# A nanobody against a Thermoprotei pseudouridine synthase

An arginine in a loop of the target, a pseudouridine synthase from Thermoprotei, lay amid side chains from all three CDRs of the starting nanobody. All structures and binding effects described here came from computation rather than measurement.

Target: MNKKRLKLSRLELESLTSVLALQFSREVAEMFMDMGSLLEVEKSSSTGRIRHVYLRDKLIGTIRAQDGMFIPTIEGARIILKKLKYPKKRVVVTDDAAPFIAMGKTLFCKHVKEVDPELRAGEEVFVVDSRDELLAVGKVALSADEIKTKDRGRAAKIRKGVKEL

Starting nanobody: QVQLVESGGGLVQAGGSLRLSCAASRSNFTPLQMGWYRQAPGKQRELVADILPYGIELYADSVKGRFTIARDNAKNTAYLQMNSLKPEDTAVYYCNAASSSYDGEQLWGQGTQVTVSS

The predicted pose of the binder on its target:
């Protein structure tokens, strides 16, 4: 049974873009504001809060109920990366690891080439190759400092790779 | 009055190609988005491809890698290049454009039939 998709009220658009500004950047938020009439949402029936965000008919992300963070899909990530300046929210993997990450395999610290130095554990991240091309979306397990100093262990849990079916 | 003028549909064998065009008829109408939906008999209308600001292109999963959308802003015209066509692509294809106005007014073309024979 499909939920009704709704256009955003002005206040809802301002709220969503404020989250995007804080989580990503002001430039990302401005891009979404400019496209505001093309956005639709599905809301939780129990709370009335926004749950799913669509650009046209494409799901681009969800709002995590616990903390209100925007959780991008692969399509949402490609859109965000049009304006999110390197190295914000990036984990850059070695060339030999890139194909496995694109297929959704776990990212280990030994395969991290570079990382956004401001990352904190638990943040949503964009896993990219050496040319800044998107490979996957996920959640970093360790801070930037921890990833750079560890020889072993999981750097990020991959939610979806670009080549996953 | 703004109208969308579609062209390029027709009958093609599987594996073939077609190119759809859609032009906005008024020079003072600049759509925020242009694209195509399609509807096969007995099915819901589905998004095929959209071209948005910032170079954003959206595609249905079923057409990725086979269809390419492009826009000529000087002519206010969008193009849908459809390659490697399959019988499952058979549908009426509707051009669509949305204004940048607050209410997000959408305009629709009359539709053009695309038929892919096996």
């Amino acid at each position: 049974m499909n939920k009704k998709r709704l256009k955003l009220s002005r206040l809802e658009l301002e709220s969503l873009t404020s989250v995007l500004a804080l989580q990503f950047s002001r430039e990302v938020a401005e891009m979404f504001m400019d496209m505001g009439s093309l956005l639709e949402v599905e809301k939780s029936s129990s709370t009335g809060r926004i749950r799913h965000v669509y650009l046209r008919d494409k799901l681009i992300g969800t709002i995590r109920a616990q903390d209100g963070m925007f959780i991008p899909t692969i399509e949402g990530a490609r859109i965000i990366l049009k304006k999110l300046k390197y190295p914000k929210k990036r984990v850059v993997v070695t060339d030999d690891a890139a194909p496995f990450i694109a297929m959704g395999k776990t990212l280990f610290c030994k395969h991290v080439k570079e990382v956004d130095p401001e990352l904190r554990a638990g943040e949503e991240v964009f896993v990219v190759d050496s040319r800044d091309e998107l490979l996957a979306v996920g959640k970093v397990a360790l801070s930037a400092d921890e990833i750079k100093t560890k020889d072993r262990g999981r750097a990020a849990k991959i939610r979806k790779g670009v080549k996953e079916l | 009055q703004v109208q969308l003028v579609e062209s390029g549909g027709g009958l093609v064998q599987a594996g073939g190609s077609l190119r759809l065009s859609c032009a906005a008829s008024r020079s003072n109408f600049t759509p925020l988005q242009m694209g195509w939906y399609r509807q096969a008999p007995g099915k819901q209308r589905e998004l095929v491809a959209d071209i948005l600001p910032y170079g954003i292109e959206l595609y249905a999963d079923s057409v990725k890698g086979r269809f390419t959308i492009a826009r000529d802003n000087a002519k206010n015209t969008a193009y849908l290049q459809m390659n490697s066509l399959k019988p499952e692509d058979t549908a009426v294809y509707y051009c669509n454009a949305a204004s940048s106005s607050y209410d997000g007014e959408q305009l629709w073309g009359q539709g053009t039939q695309v038929t892919v024979s096996s």

Numbering is sequential along each chain, without an antibody scheme. That arginine was the target's Arg56. Each trial mutated the working design, the best nanobody so far, and was compared with it.

## CDR2 and the arginine's partners

In the p.Tyr54Leu/p.Leu58Ile variant, predicted recognition of the target was far poorer. Tyr54 had rested against the target's Met31, Asp34 and Lys83, hydrogen-bonding to Asp34, while Leu58 had reached target Leu55, Arg56, Lys58 and Glu75. Leucine cannot make that side-chain bond, but the variant could not be placed reliably, leaving the cause open.

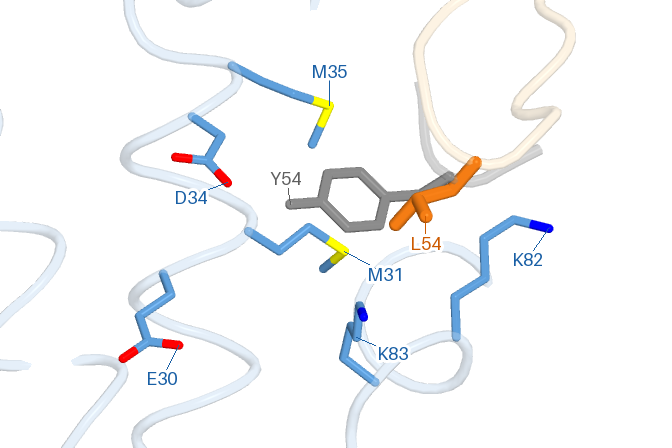
Position 54 in p.Tyr54Leu near target Met31, Asp34 and Lys83, with the old side chain gray, the new one orange and target residues blue. Only one of the repeated predictions is pictured each time, with dashes for its possible hydrogen bonds; the text follows the consensus of the predictions, so the two can differ.

The p.Gly55Leu/p.Tyr59Asn variant was predicted to bind less tightly than the working design. In CDR2, Asn59 preserved the backbone hydrogen bond to target Lys58, but the new leucine only grazed target Lys82, losing glycine's backbone bond to it. That loss may explain the decline.

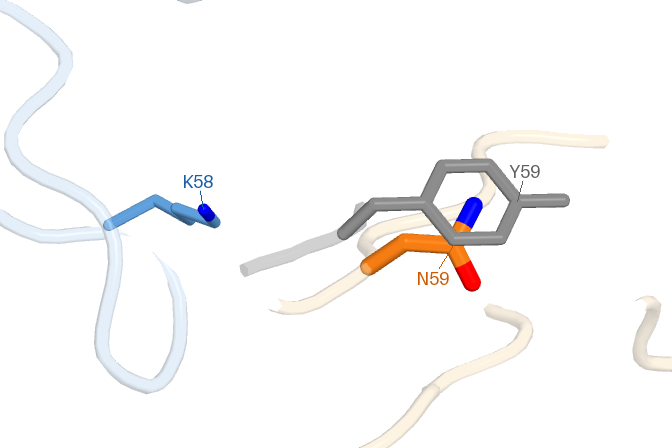
The p.Tyr59Asn mutation beside target Lys58.

Once p.Asn96Lys/p.Ser101Thr was introduced into CDR3, the modelled interaction weakened sharply. Asn96 had hydrogen-bonded to target Arg56, whereas lysine put a positive charge beside it, suggesting repulsion. Thr101 merely brushed target Ser37, and the binder's Leu52 lost contact with target Met35.

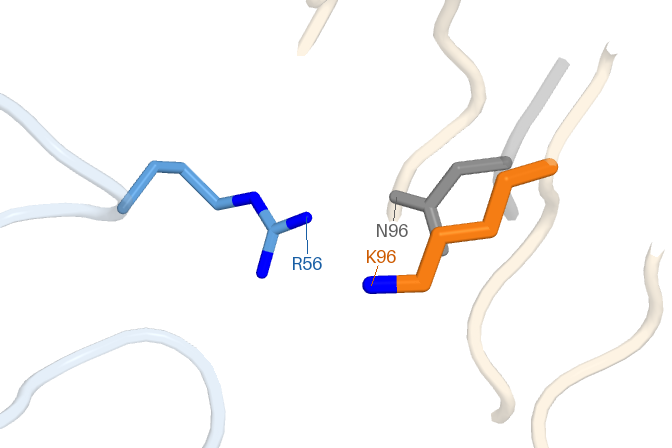
The p.Asn96Lys mutation beside target Arg56.

With p.Tyr54Ser/p.Gly104Val, computed recognition was much poorer. No dependable binding arrangement emerged. Serine lacks the reach and surface of the tyrosine ring, while valine might have constrained CDR3 where Gly104 skimmed target Lys7 and Ser37.

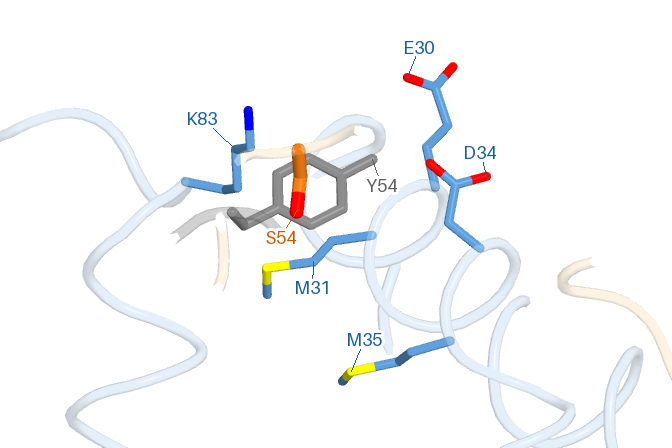
The p.Tyr54Ser mutation near target Met31, Asp34 and Lys83.

## Around the target's Met35 and Leu38

The p.Gly55Asp/p.Ala98Val complex was predicted to be tighter, and this variant became the working design. Asp55 retained the backbone hydrogen bond to target Lys82 and brought a complementary charge, though no salt bridge appeared. In CDR3, Val98 settled against target Leu38, which alanine had scarcely reached. Better hydrophobic packing plausibly helped, but neither mutation was tried alone.

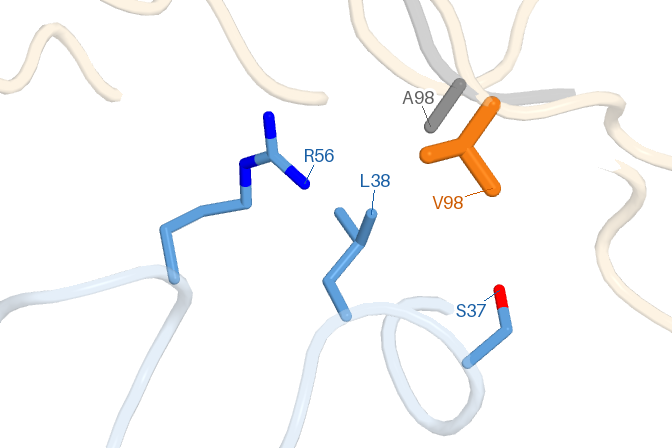
The p.Ala98Val mutation near target Ser37, Leu38 and Arg56.

When p.Gln33Ala/p.Pro53Ile was added, the computed interaction strengthened, and both mutations were carried forward. Ala33 in CDR1 still met target Leu38 and Arg56, so glutamine's length seemed unnecessary. Ile53 in CDR2 kept proline's contact with target Met35 and extended to Asp34, perhaps covering the helix more fully.

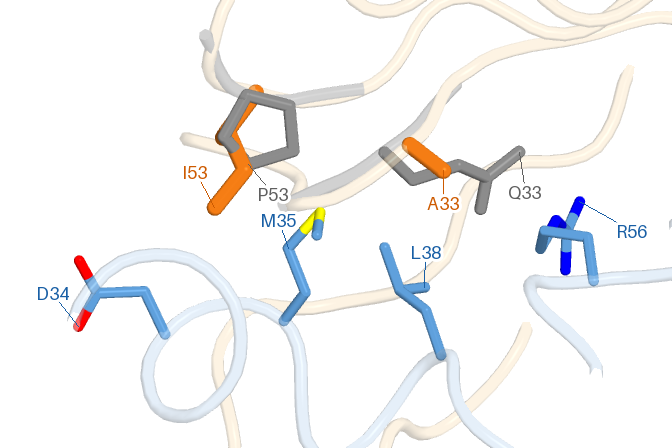
The p.Gln33Ala/p.Pro53Ile mutations with target Asp34, Met35, Leu38 and Arg56.

In the p.Leu52Ile/p.Tyr102Asp variant, predicted recognition was essentially intact, and the working design stood. Leu52 by then lay against target Leu38 and Leu55, and the equally hydrophobic isoleucine did likewise. Tyr102 in CDR3 had only skirted target Arg10 and Ser37, so it probably had little to lose. Aspartate still grazed Ser37.

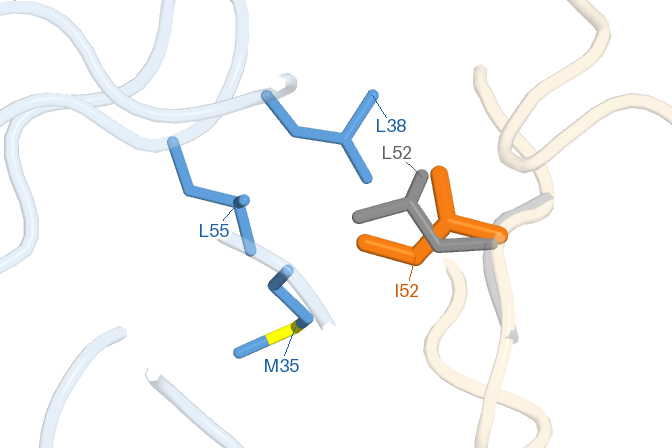
The p.Leu52Ile mutation near target Met35, Leu38 and Leu55.

## The arginine and the neighbouring hydrophobic patch

The p.Asp50Gln/p.Tyr102Pro variant was expected to bind about as tightly as the working design and was not adopted. In CDR2, Gln50 traded aspartate's salt bridge with target Arg56 for a hydrogen bond while staying against it, suggesting that a neutral polar partner could suffice. Pro102 remained marginal to target Ser37.

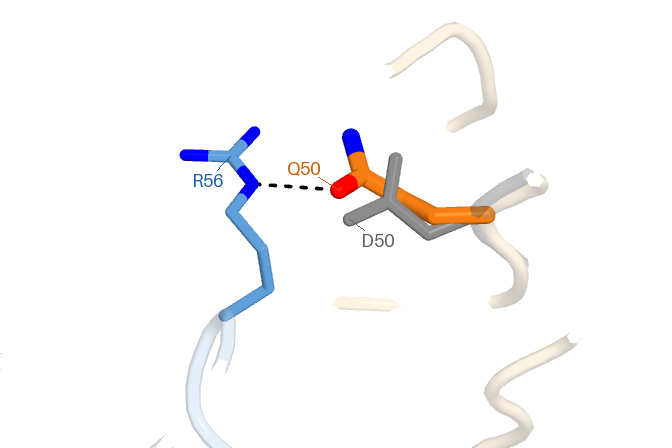
The p.Asp50Gln mutation beside target Arg56.

With p.Ile56Gln/p.Asn96Trp in place, the modelled interaction weakened greatly. The binder's Ile56 had nestled among target Met35, Ile79 and Lys82, a largely hydrophobic setting likely to disfavor glutamine. Tryptophan may also have been too bulky to replace asparagine beside target Arg56. Without a trustworthy model of the complex, both explanations remained conjecture.

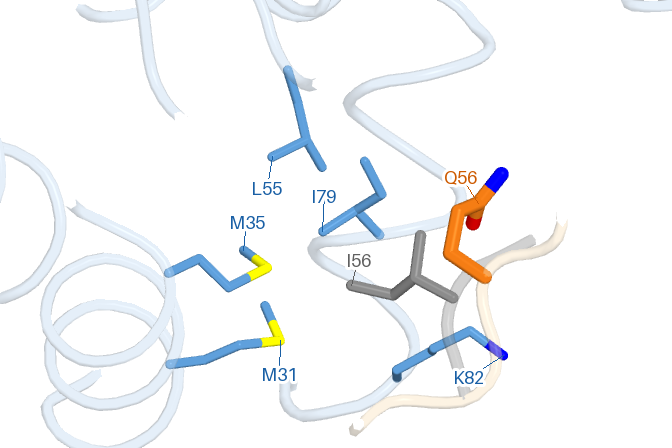
The p.Ile56Gln mutation near target Met35, Ile79 and Lys82.

For p.Ile56Val/p.Ser101Arg, computed recognition was about the same, leaving the working design unchanged. Valine lost target Met35 but held Ile79 and Lys82, so a smaller hydrophobic residue apparently served. Arg101 found no lasting partner, giving up only serine's faint contact with target Ser37.

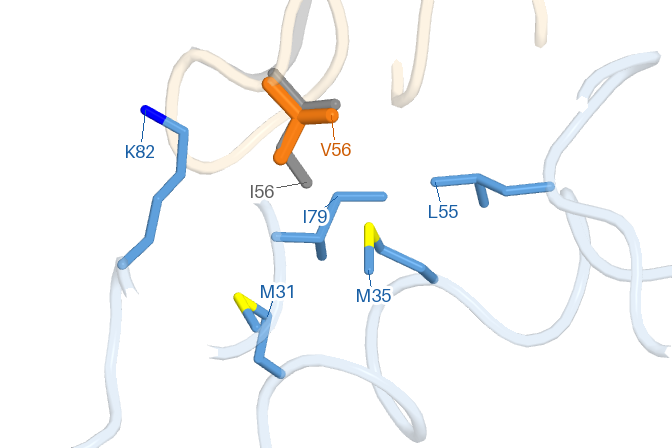
The p.Ile56Val mutation near target Met35, Ile79 and Lys82.

The p.Leu32Gly/p.Leu58Met complex was predicted to be looser than that of the working design. Glycine removed most of the contact between CDR1 position 32 and target Leu38. Met58 kept target Leu55 and Lys58 but lost Arg56 and Glu75. A new backbone hydrogen bond from the binder's Ser99 to target Ser37 apparently did not offset the thinner packing.

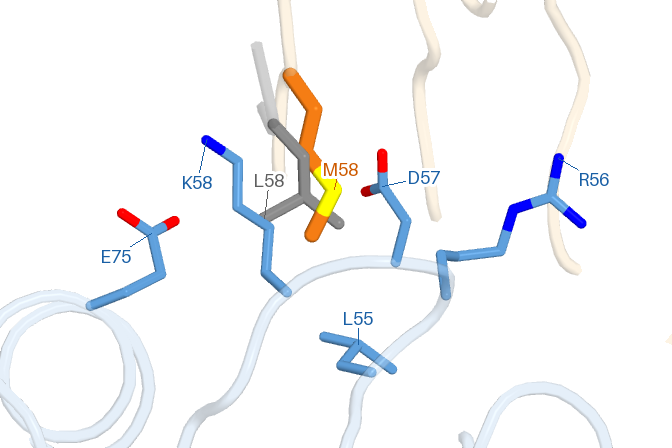
The p.Leu58Met mutation near target Leu55, Arg56, Lys58 and Glu75.

## The CDR1 and CDR3 margins

After p.Phe29Val/p.Pro31Leu, the modelled interaction persisted largely unaltered, and neither mutation was kept. These CDR1 positions made no consistent target contact before or after, which probably explains the indifference.

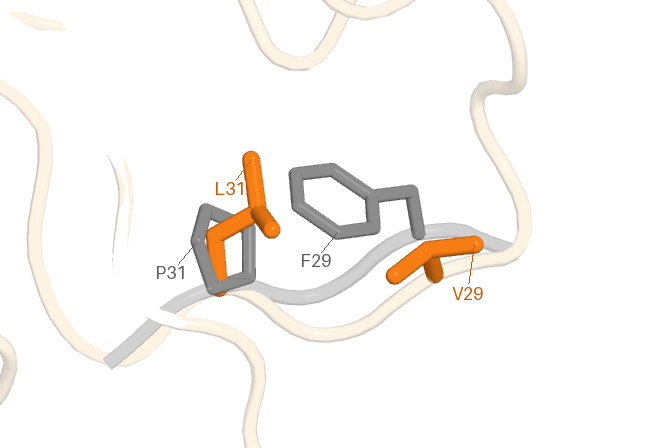
The p.Phe29Val/p.Pro31Leu mutations, with no target residue near enough to draw.

In the p.Ser100Glu/p.Ser101Glu variant, predicted recognition was better, making it the working design. Glu100 hydrogen-bonded to target Ser37, where serine had made no stable contact, while Glu101 had no regular partner. The longer reach at position 100 seemed the likelier contribution, although the mutations were not separated.

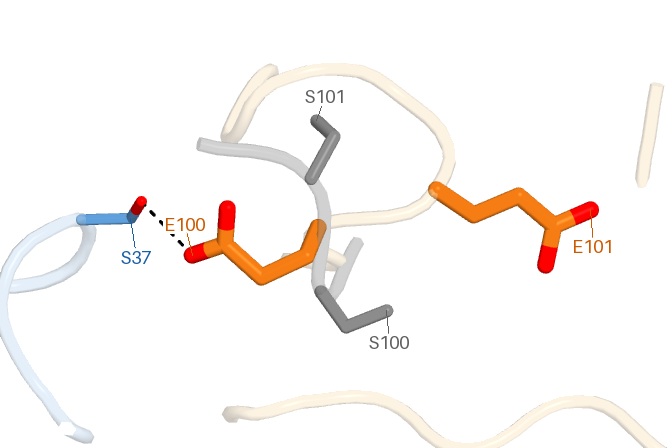
The p.Ser100Glu/p.Ser101Glu mutations near target Ser37.

## Packing beside the arginine loop

The p.Leu58Lys/p.Asn96Arg variant was predicted to bind far less tightly than the working design. The new lysine hydrogen-bonded to the backbone of target Leu55 and Arg56 but lost Glu75. Arg96 replaced a hydrogen bond with a like charge near Arg56, as lysine had there earlier. The binder's Leu52 gained contact with Arg56, yet its Ala33 lost Leu38 and Arg56, and its Leu47 lost Asp57. Repulsion may have displaced the interface.

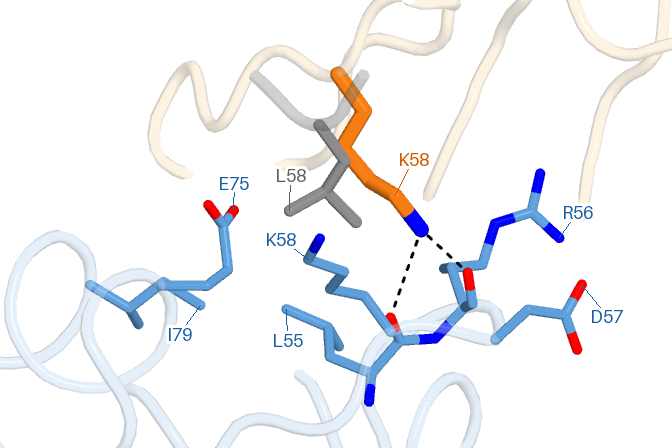
The p.Leu58Lys mutation near target Leu55, Arg56, Lys58 and Glu75.

Once p.Ala33Leu/p.Gln106Ala was introduced, the computed interaction weakened. Leu33 met target Leu38 and Arg56 as alanine had, while Ala106 in CDR3 gave up a slight contact with Arg56. The binder's Tyr37 gained a hydrogen bond to Arg56, but its Asp50 no longer packed against that arginine and its Leu58 lost target Glu75. The larger residue at 33 may have crowded its neighbours.

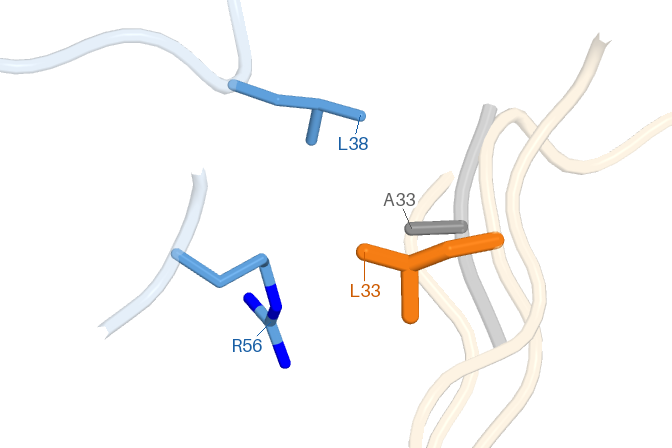
The p.Ala33Leu mutation beside target Leu38 and Arg56.

## What the target favors

The best design carried p.Gln33Ala/p.Pro53Ile/p.Gly55Asp/p.Ala98Val/p.Ser100Glu/p.Ser101Glu. It was predicted to bind far better than the starting nanobody, with a confidently modelled interface.

Final nanobody: QVQLVESGGGLVQAGGSLRLSCAASRSNFTPLAMGWYRQAPGKQRELVADILIYDIELYADSVKGRFTIARDNAKNTAYLQMNSLKPEDTAVYYCNAVSEEYDGEQLWGQGTQVTVSS

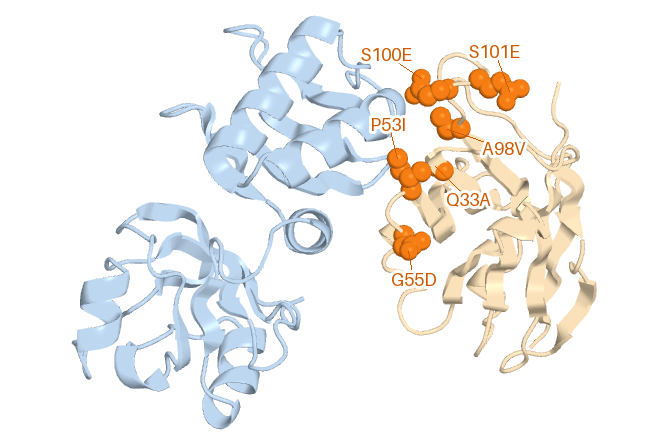
The final complex, with the target pale blue, the binder pale orange and side chains that differ from the start as orange spheres.

The predictions favor acidic or neutral polar partners for target Arg56: Asp or Gln at binder position 50, and Asn at 96. Around target Met35, Leu38, Leu55 and Ile79, they favor aliphatic side chains, namely the binder's Leu32, a small Ala33, Ile53, Leu58 and Val98, with Leu or Ile at 52 and Ile or Val at 56.

The favored polar contacts join the binder's Tyr54 to target Asp34, Glu100 to Ser37, and the backbone at 55 and 59 to Lys82 and Lys58. Framework Tyr37, Asp61 and Lys64 met target Asp57, Lys58 and Glu75 respectively, but were never varied. Binder positions 29, 31, 101 and 102 appeared permissive.

The predictions argue against positive charge or great bulk at 96, replacing Tyr54 or Leu58, leucine at 33 or 55, glycine at 32, and a polar residue at 56. Because every mutation came paired with another, each of these preferences remains an inference.